# Shaping a minibinder to the sheet face of a DUF5655 domain

A binder that covers an exposed β-sheet has to solve two chemical problems at once: it must fit closely against aromatic and aliphatic side chains, and it must accommodate the charged groups around them. The target here, a DUF5655 domain-containing protein from Methanomassiliicoccales, presents such a surface to a helical minibinder of 64 residues.

Target sequence: MITAKDLFAGDELAGRTFRALMDKVRSIYPDTDFEVVRELVVFSTIDRPFLWVWAPARGNTTYGDCPLVISFGLCYKVPPCRYTRIVQSSDDRWIYHIGIPGPDGICDTLLTMISKAYEDKSEDCD

Starting binder sequence: MDRIIEAIEKLAKKKDGDSIIVFLYILLEMFGMDPEGYTDEFENATPEELLEMIEEILKEKRKQ

The binder's second helix lies across target Leu40, Trp52, Trp54 and Ile95, while its first helix meets target Val37, Arg38 and Pro49. All structures and outcomes described here are computed, not measured. Each mutant is built from and compared with the template, the best design so far. Mutations are always in the binder, and target residues are labelled as such.

## Phe23 to Met and Glu43 to Arg

For this mutant, predicted binding persists essentially unchanged. Phe23 lies against target Val37, Leu40 and Trp52, whereas methionine reaches only the tryptophan. On the third helix, Arg43 adds a salt bridge to target Asp91, which may offset the lost packing.

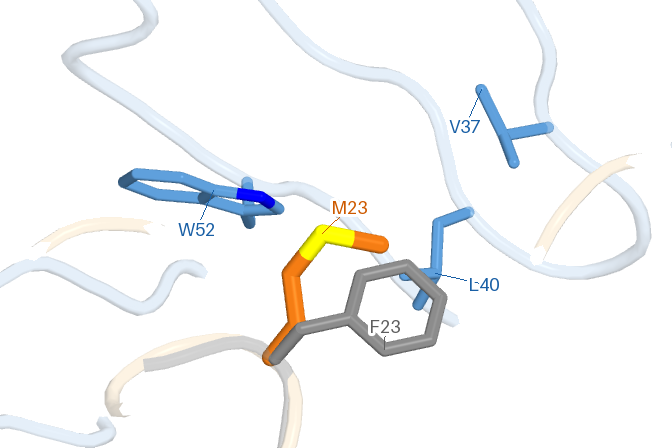
Phe23 to Met beside target Val37, Leu40 and Trp52, with the old side chain gray, the new one orange and target residues blue. In every panel, a dashed line is a polar contact in that particular model; some don't hold up in repeat predictions, and the text doesn't count them.

## Leu11 to Gln, Lys14 to Glu, Ile21 to Phe and Glu29 to Phe

Incorporating these mutations is predicted to reduce affinity. Glu29 forms a hydrogen bond with target Tyr63 and a salt bridge with target Arg85, and phenylalanine can do neither. Gln11 lets go of target Pro49, and the binder shifts. New packing by Phe21 on target Ser89 and Ile95 apparently fails to compensate.

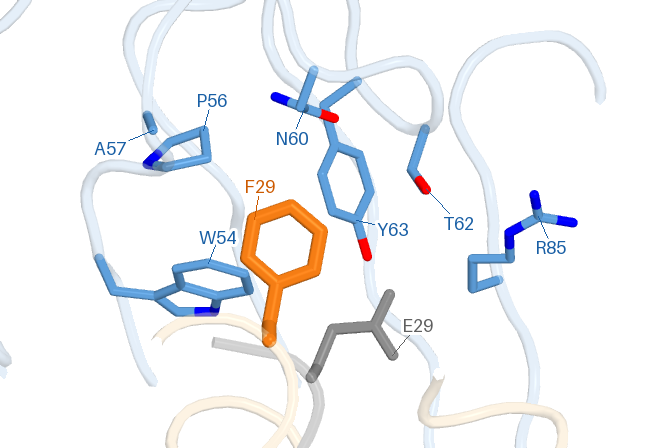
Glu29 to Phe near target Trp54, Tyr63 and Arg85.

## Leu11 to Phe and Ile21 to Leu

The computed change in binding is negligible. Phe11 rests on target Pro49 as leucine did, suggesting that either hydrophobic group can serve. Position 21 gives up only a glancing contact with target Ser89.

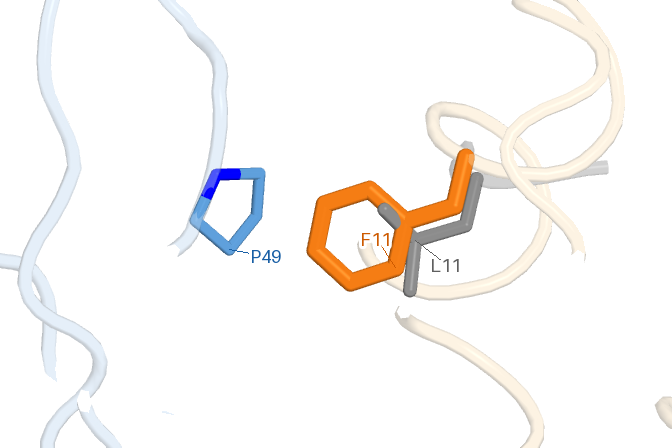
Leu11 to Phe beside target Pro49.

## Tyr25 to Phe, Ile26 to Met, Glu29 to Ala and Met30 to Thr

Relative to the template, the modelled interaction is neither stronger nor weaker. Ala29 forfeits the glutamate's polar bonds, Met26 loses target Trp52 and Ser71, and Thr30 hardly reaches the target. However, the binder moves and Phe25 settles against target Trp54, Arg85, Val87 and His97, perhaps replacing what is lost.

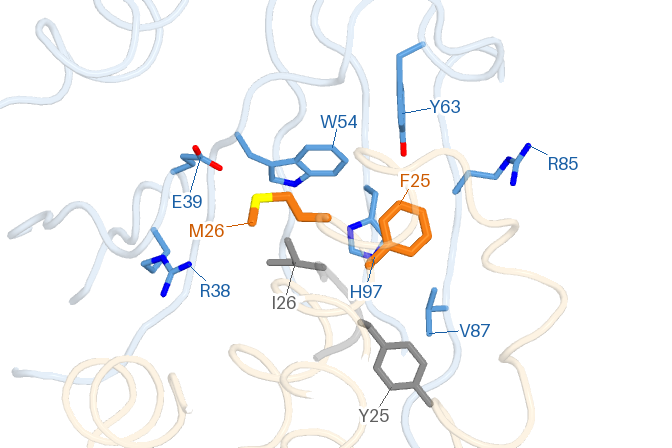
Tyr25 to Phe and Ile26 to Met near target Trp54, Arg85, Val87 and His97.

## Lys10 to Arg, Val22 to Thr, Ile26 to Thr and Phe31 to Trp

For this mutant, predicted binding improves greatly, and it becomes the template. Lys10 has no lasting partner, but Arg10, on the first helix, forms a salt bridge with target Glu35. Thr22 keeps valine's contacts with target Trp52 and Ile95 and adds Phe72. The smaller Thr26 retains target Trp52 and Ser71 while releasing Leu40 and Trp54, and Trp31 grazes target Arg38 and Glu39. Compact threonines may seat the helix well, although no single mutation can be credited.

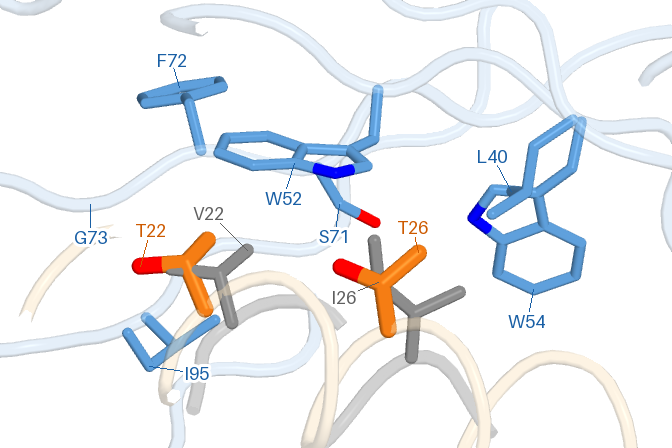
Ile26 to Thr and Val22 to Thr near target Trp52, Ser71, Phe72 and Ile95.

## Leu11 to Val and Thr26 to Ser

Incorporating this pair is expected to reduce affinity sharply. Ser26 hydrogen-bonds to target Ser71 but, lacking threonine's methyl group, no longer packs against target Trp52. Val11 leaves target Pro49 for Glu35, Val42 and Ser44. Either smaller side chain could loosen the fit.

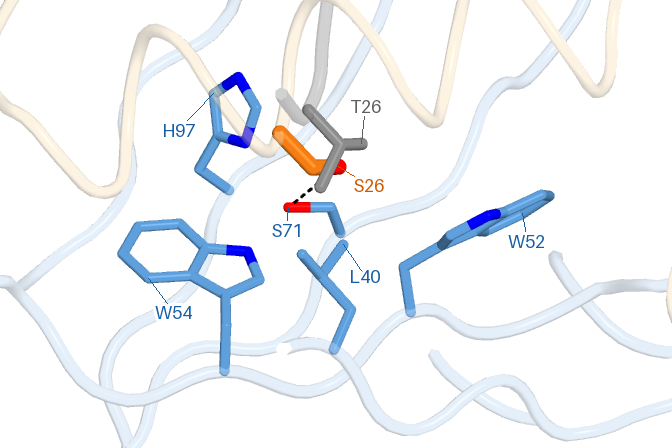
Thr26 to Ser near target Trp52 and Ser71.

## Tyr25 to Ser and Glu29 to Asp

Little change in binding is predicted. Aspartate, though shorter, preserves the bonds to target Tyr63 and Arg85. Ser25 trades packing on target Val87 and Ser89 for a hydrogen bond to target His97, so a ring at this position appears dispensable.

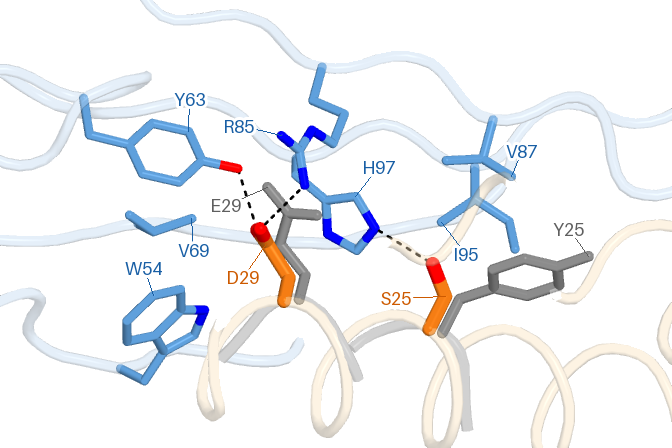
Glu29 to Asp and Tyr25 to Ser near target Tyr63, Arg85, Val87 and His97.

## Arg10 to Thr, Ile21 to Tyr, Phe23 to Tyr and Glu29 to Arg

Relative to the template, the predicted interaction is far weaker. The binder finds no reliable placement, so its new contacts cannot be read. Plausibly, removing the partner of target Glu35 and putting a positive charge near target Arg85 both hurt.

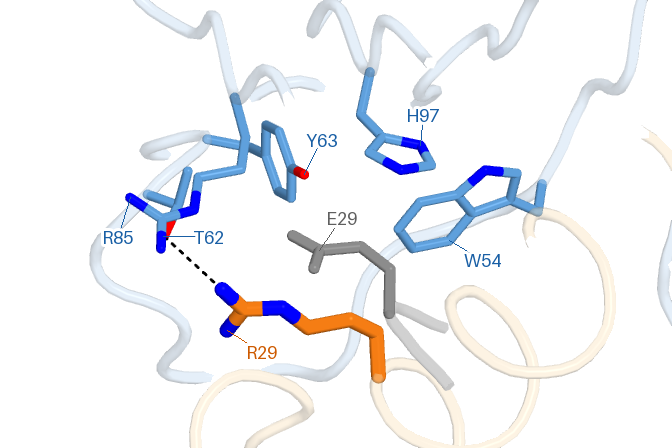
Glu29 to Arg near target Trp54, Tyr63 and Arg85.

## Ile4 to Arg, Thr22 to Asn, Phe23 to Met and Glu49 to Gln

For this mutant, modelled binding deteriorates severely. Arg4 loses isoleucine's packing on target Val37 and Arg38, Met23 also loses Val37, and Asn22 loses target Phe72. Position 49 lies outside the interface. Since Met23 was tolerated earlier, suspicion falls more on positions 4 and 22.

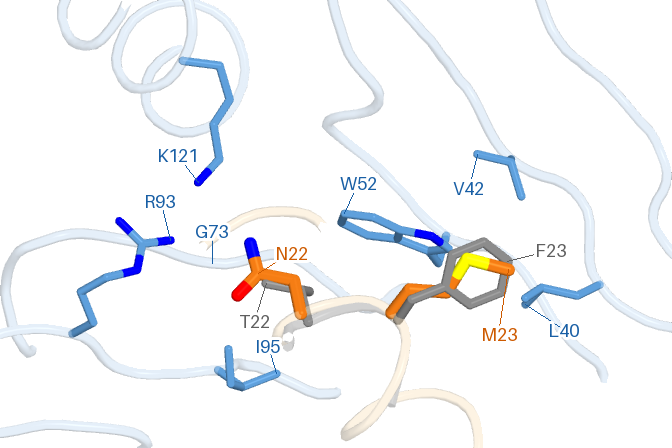
Thr22 to Asn and Phe23 to Met near target Leu40, Trp52 and Ile95.

## Arg10 to Ile and Leu11 to Ile

Incorporating two isoleucines is predicted to cost a great deal of affinity. Ile11 still touches target Pro49, but Ile10 has no charge to offer target Glu35 and makes no stable contact. The missing salt bridge is the likelier cause.

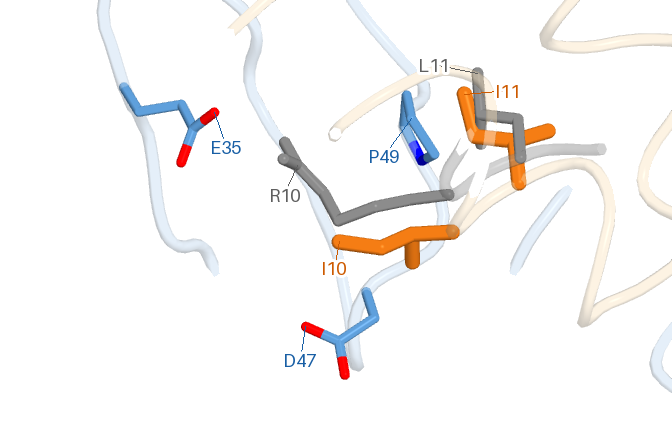
Leu11 to Ile and Arg10 to Ile near target Glu35 and Pro49.

## Arg3 to Pro, Glu6 to Arg, Ser19 to Gly and Glu43 to Asp

The expected change in binding is minimal. Pro3 contacts target Arg38 instead of Met1, and Arg6 finds no partner. Gly19 loses a hydrogen bond to target Lys121, while Asp43 stays on target Ser90 without crowding the like-charged Asp91. Small gains and losses may cancel.

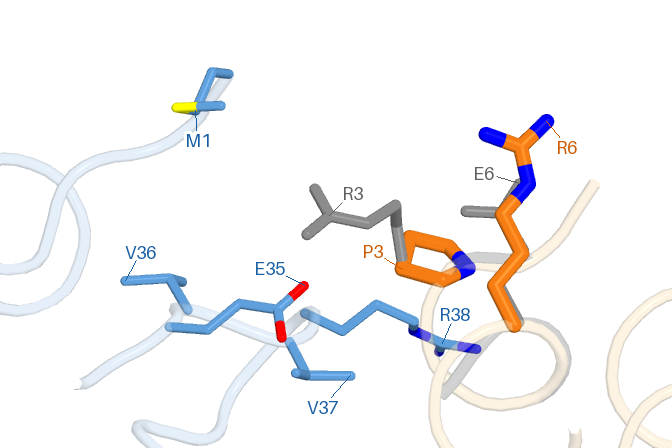
Arg3 to Pro and Glu6 to Arg near target Met1, Glu35 and Arg38.

## Asp2 to Gln, Arg3 to Tyr, Ile21 to His and Tyr25 to Glu

Relative to the template, the computed interaction is much weaker. Neutral Gln2 loses the salt bridge to target Arg38. Glu25 places a carboxylate against hydrophobic target Val87 and Ile95, where shedding water is probably costly. Tyr3 merely brushes target Val37, and His21 rests on target Ser89.

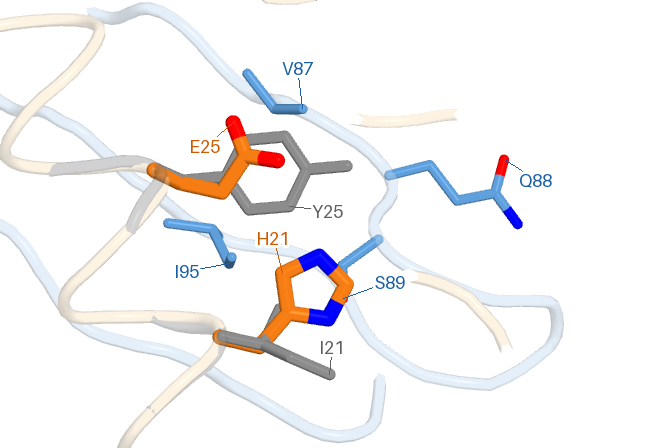
Tyr25 to Glu and Ile21 to His near target Val87, Ser89 and Ile95.

## Asp18 to Lys and Lys59 to Glu

For this mutant, predicted binding improves, and it becomes the template. Asp18, early in the second helix, touches only target Arg93. The longer lysine keeps that contact, reaches target Ser122 and Cys125, and hydrogen-bonds to the Ser122 backbone. Position 59 is away from the target, so Lys18 probably supplies the gain.

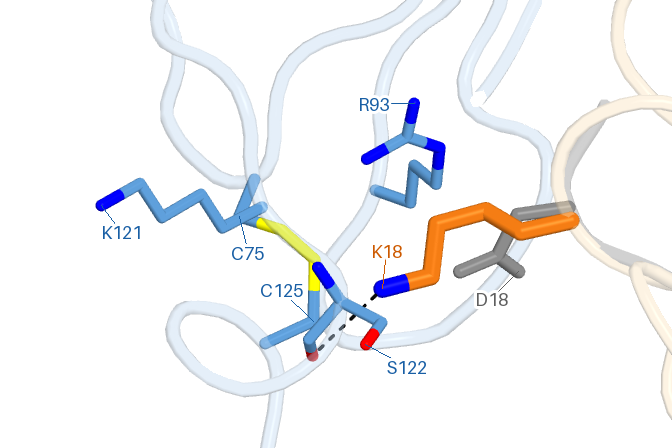
Asp18 to Lys near target Arg93, Ser122 and Cys125.

## Arg10 to Lys, Lys18 to His, Phe23 to Leu and Glu43 to Pro

Incorporating these mutations is expected to lower affinity. Lys10, despite its charge, does not hold target Glu35, and His18 keeps lysine's packing without its hydrogen bond. Leu23 only skims the patch that phenylalanine covers, and Pro43 leaves target Ser90. The cost may be shared.

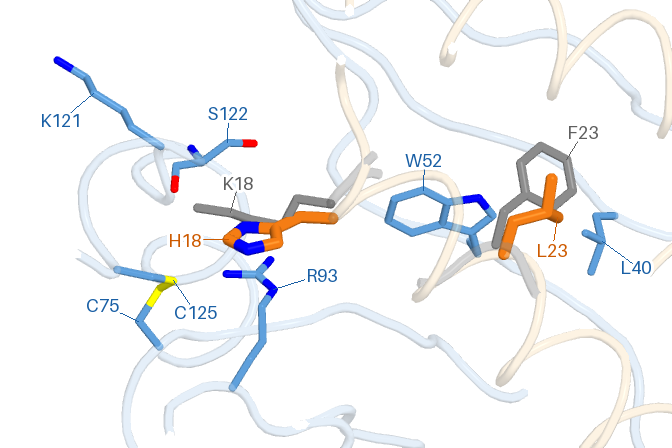
Lys18 to His and Phe23 to Leu near target Leu40, Trp52, Ser122 and Cys125.

## Ser19 to Leu and Thr22 to Met

The predicted change in binding is a large decrease. Leu19 still meets target Pro49, and Met22 even adds target Ser71 to threonine's contacts. Yet Leu11 leaves target Pro49 and Phe23 loses target Leu40, suggesting that the added bulk disturbs neighbouring packing.

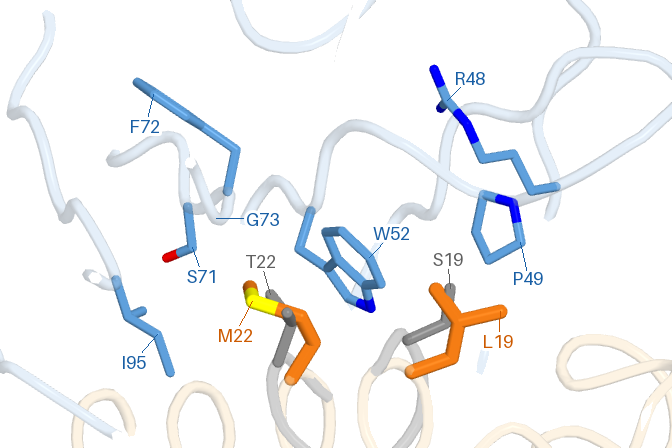
Thr22 to Met and Ser19 to Leu near target Pro49, Trp52 and Phe72.

## Arg10 to Leu and Leu11 to Phe

Relative to the template, the modelled interaction is far weaker. Phe11 remains on target Pro49 and was tolerated in an earlier design. That points to Leu10, which abandons the salt bridge with target Glu35.

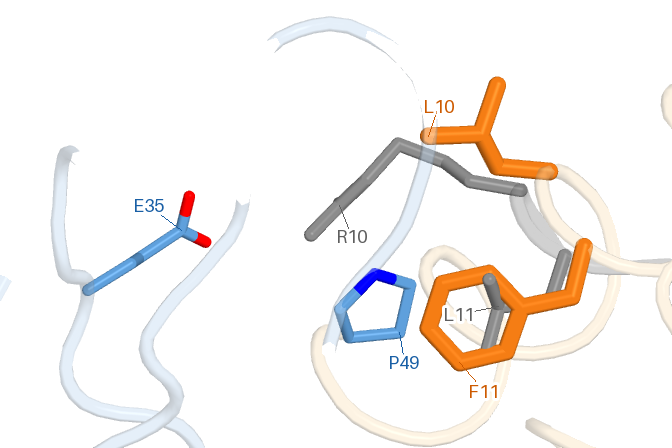
Leu11 to Phe and Arg10 to Leu near target Glu35 and Pro49.

## Thr22 to Met and Trp31 to His

For this mutant, computed binding deteriorates. His31 loses the hydrogen bond that Trp31 makes to target Glu39 in this template. Met22 keeps threonine's partners, but Leu11 again leaves target Pro49, hinting that a long side chain at position 22 alters how the binder sits.

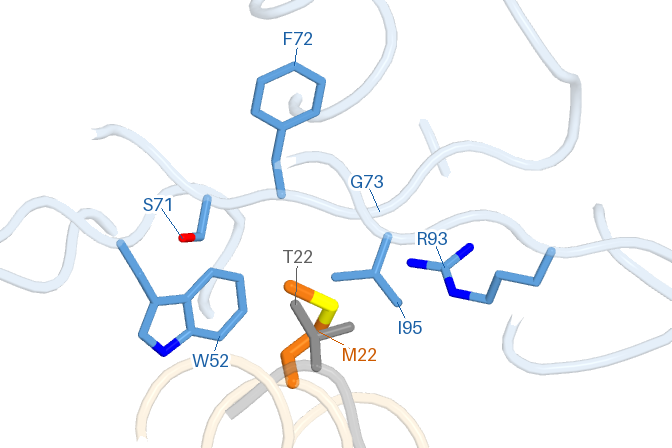
Thr22 to Met near target Trp52, Phe72 and Ile95.

## Lys18 to Trp, Ser19 to Met, Phe23 to Asn and Trp31 to Tyr

Incorporating these mutations is predicted to reduce affinity steeply. Trp18 loses target Ser122 and Cys125. Asn23 hydrogen-bonds to target Trp52 but gives up Val37, Leu40 and Val42, and the binder shifts. Met19 gains target Trp52 and Tyr31 keeps the bond to target Glu39, apparently too little to compensate.

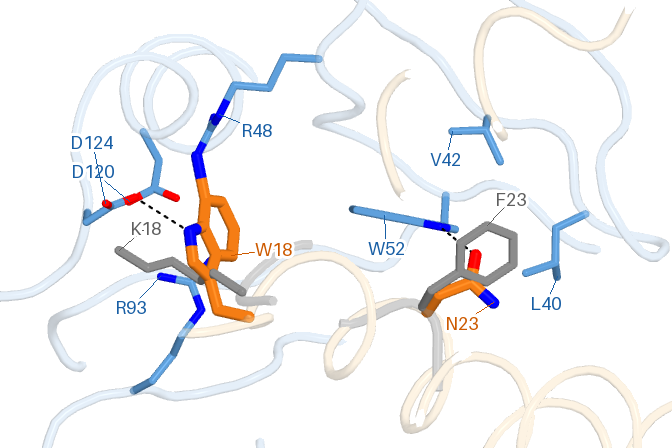
Lys18 to Trp and Phe23 to Asn near target Leu40, Val42, Trp52 and Arg93.

## Leu27 to Phe and Glu29 to Ile

The expected change in binding is a large decrease. Ile29 packs against target Trp54, Arg85 and His97 but loses the glutamate's salt bridge and hydrogen bond. Phe27 extends from target Leu40 to Arg38, while Trp31 loses its bond to target Glu39. Covering polar groups without pairing them may explain the result.

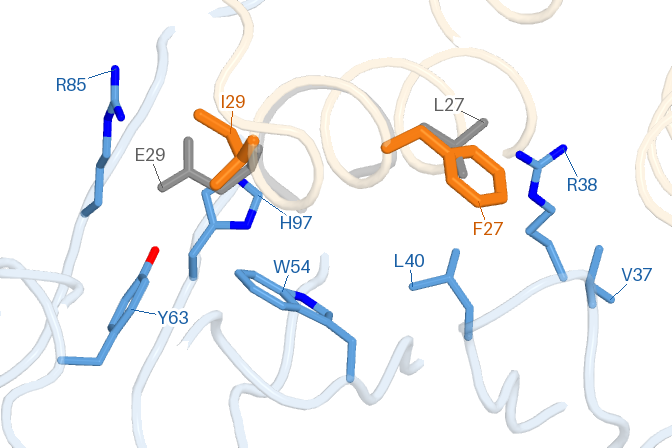
Glu29 to Ile and Leu27 to Phe near target Leu40, Tyr63 and Arg85.

## What the target asks of a binder

The best design carries Lys10 to Arg, Asp18 to Lys, Val22 to Thr, Ile26 to Thr, Phe31 to Trp and Lys59 to Glu. It is predicted to bind far better than the starting design, with a confidently modelled interface.

Final binder sequence: MDRIIEAIERLAKKKDGKSIITFLYTLLEMWGMDPEGYTDEFENATPEELLEMIEEILEEKRKQ

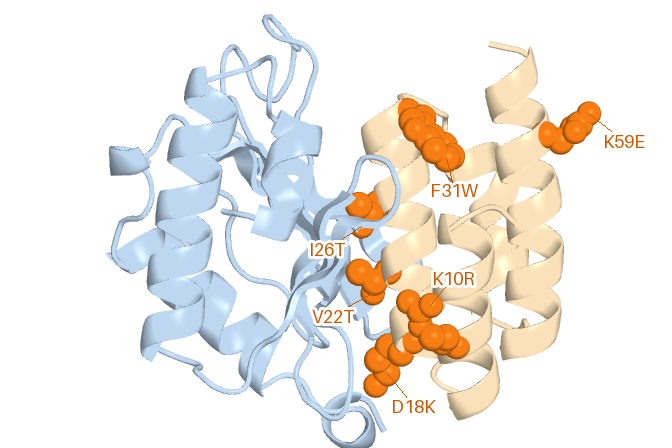
The final complex, with the target pale blue, the binder pale orange and side chains that differ from the start shown as orange spheres.

At the centre, the predictions favor compact threonines at positions 22 and 26 against target Trp52, with Phe23 covering target Val37, Leu40 and Val42. Hydrophobic side chains at positions 4 and 11 suit target Val37 and Pro49.

Around this core, they favor matched polar partners: Arg10 for target Glu35, Lys18 for the target Ser122 backbone, Trp31 for target Glu39, and an acid at position 29 for target Tyr63 and Arg85. The bridge from Asp2 to target Arg38 may also help.

Because every mutant combines changes, these preferences are inferences. The predictions argue against replacing Arg10, putting methionine or asparagine at position 22, shrinking Thr26 to serine, placing an acid at position 25, or setting a bulky hydrophobic or positive side chain at position 29.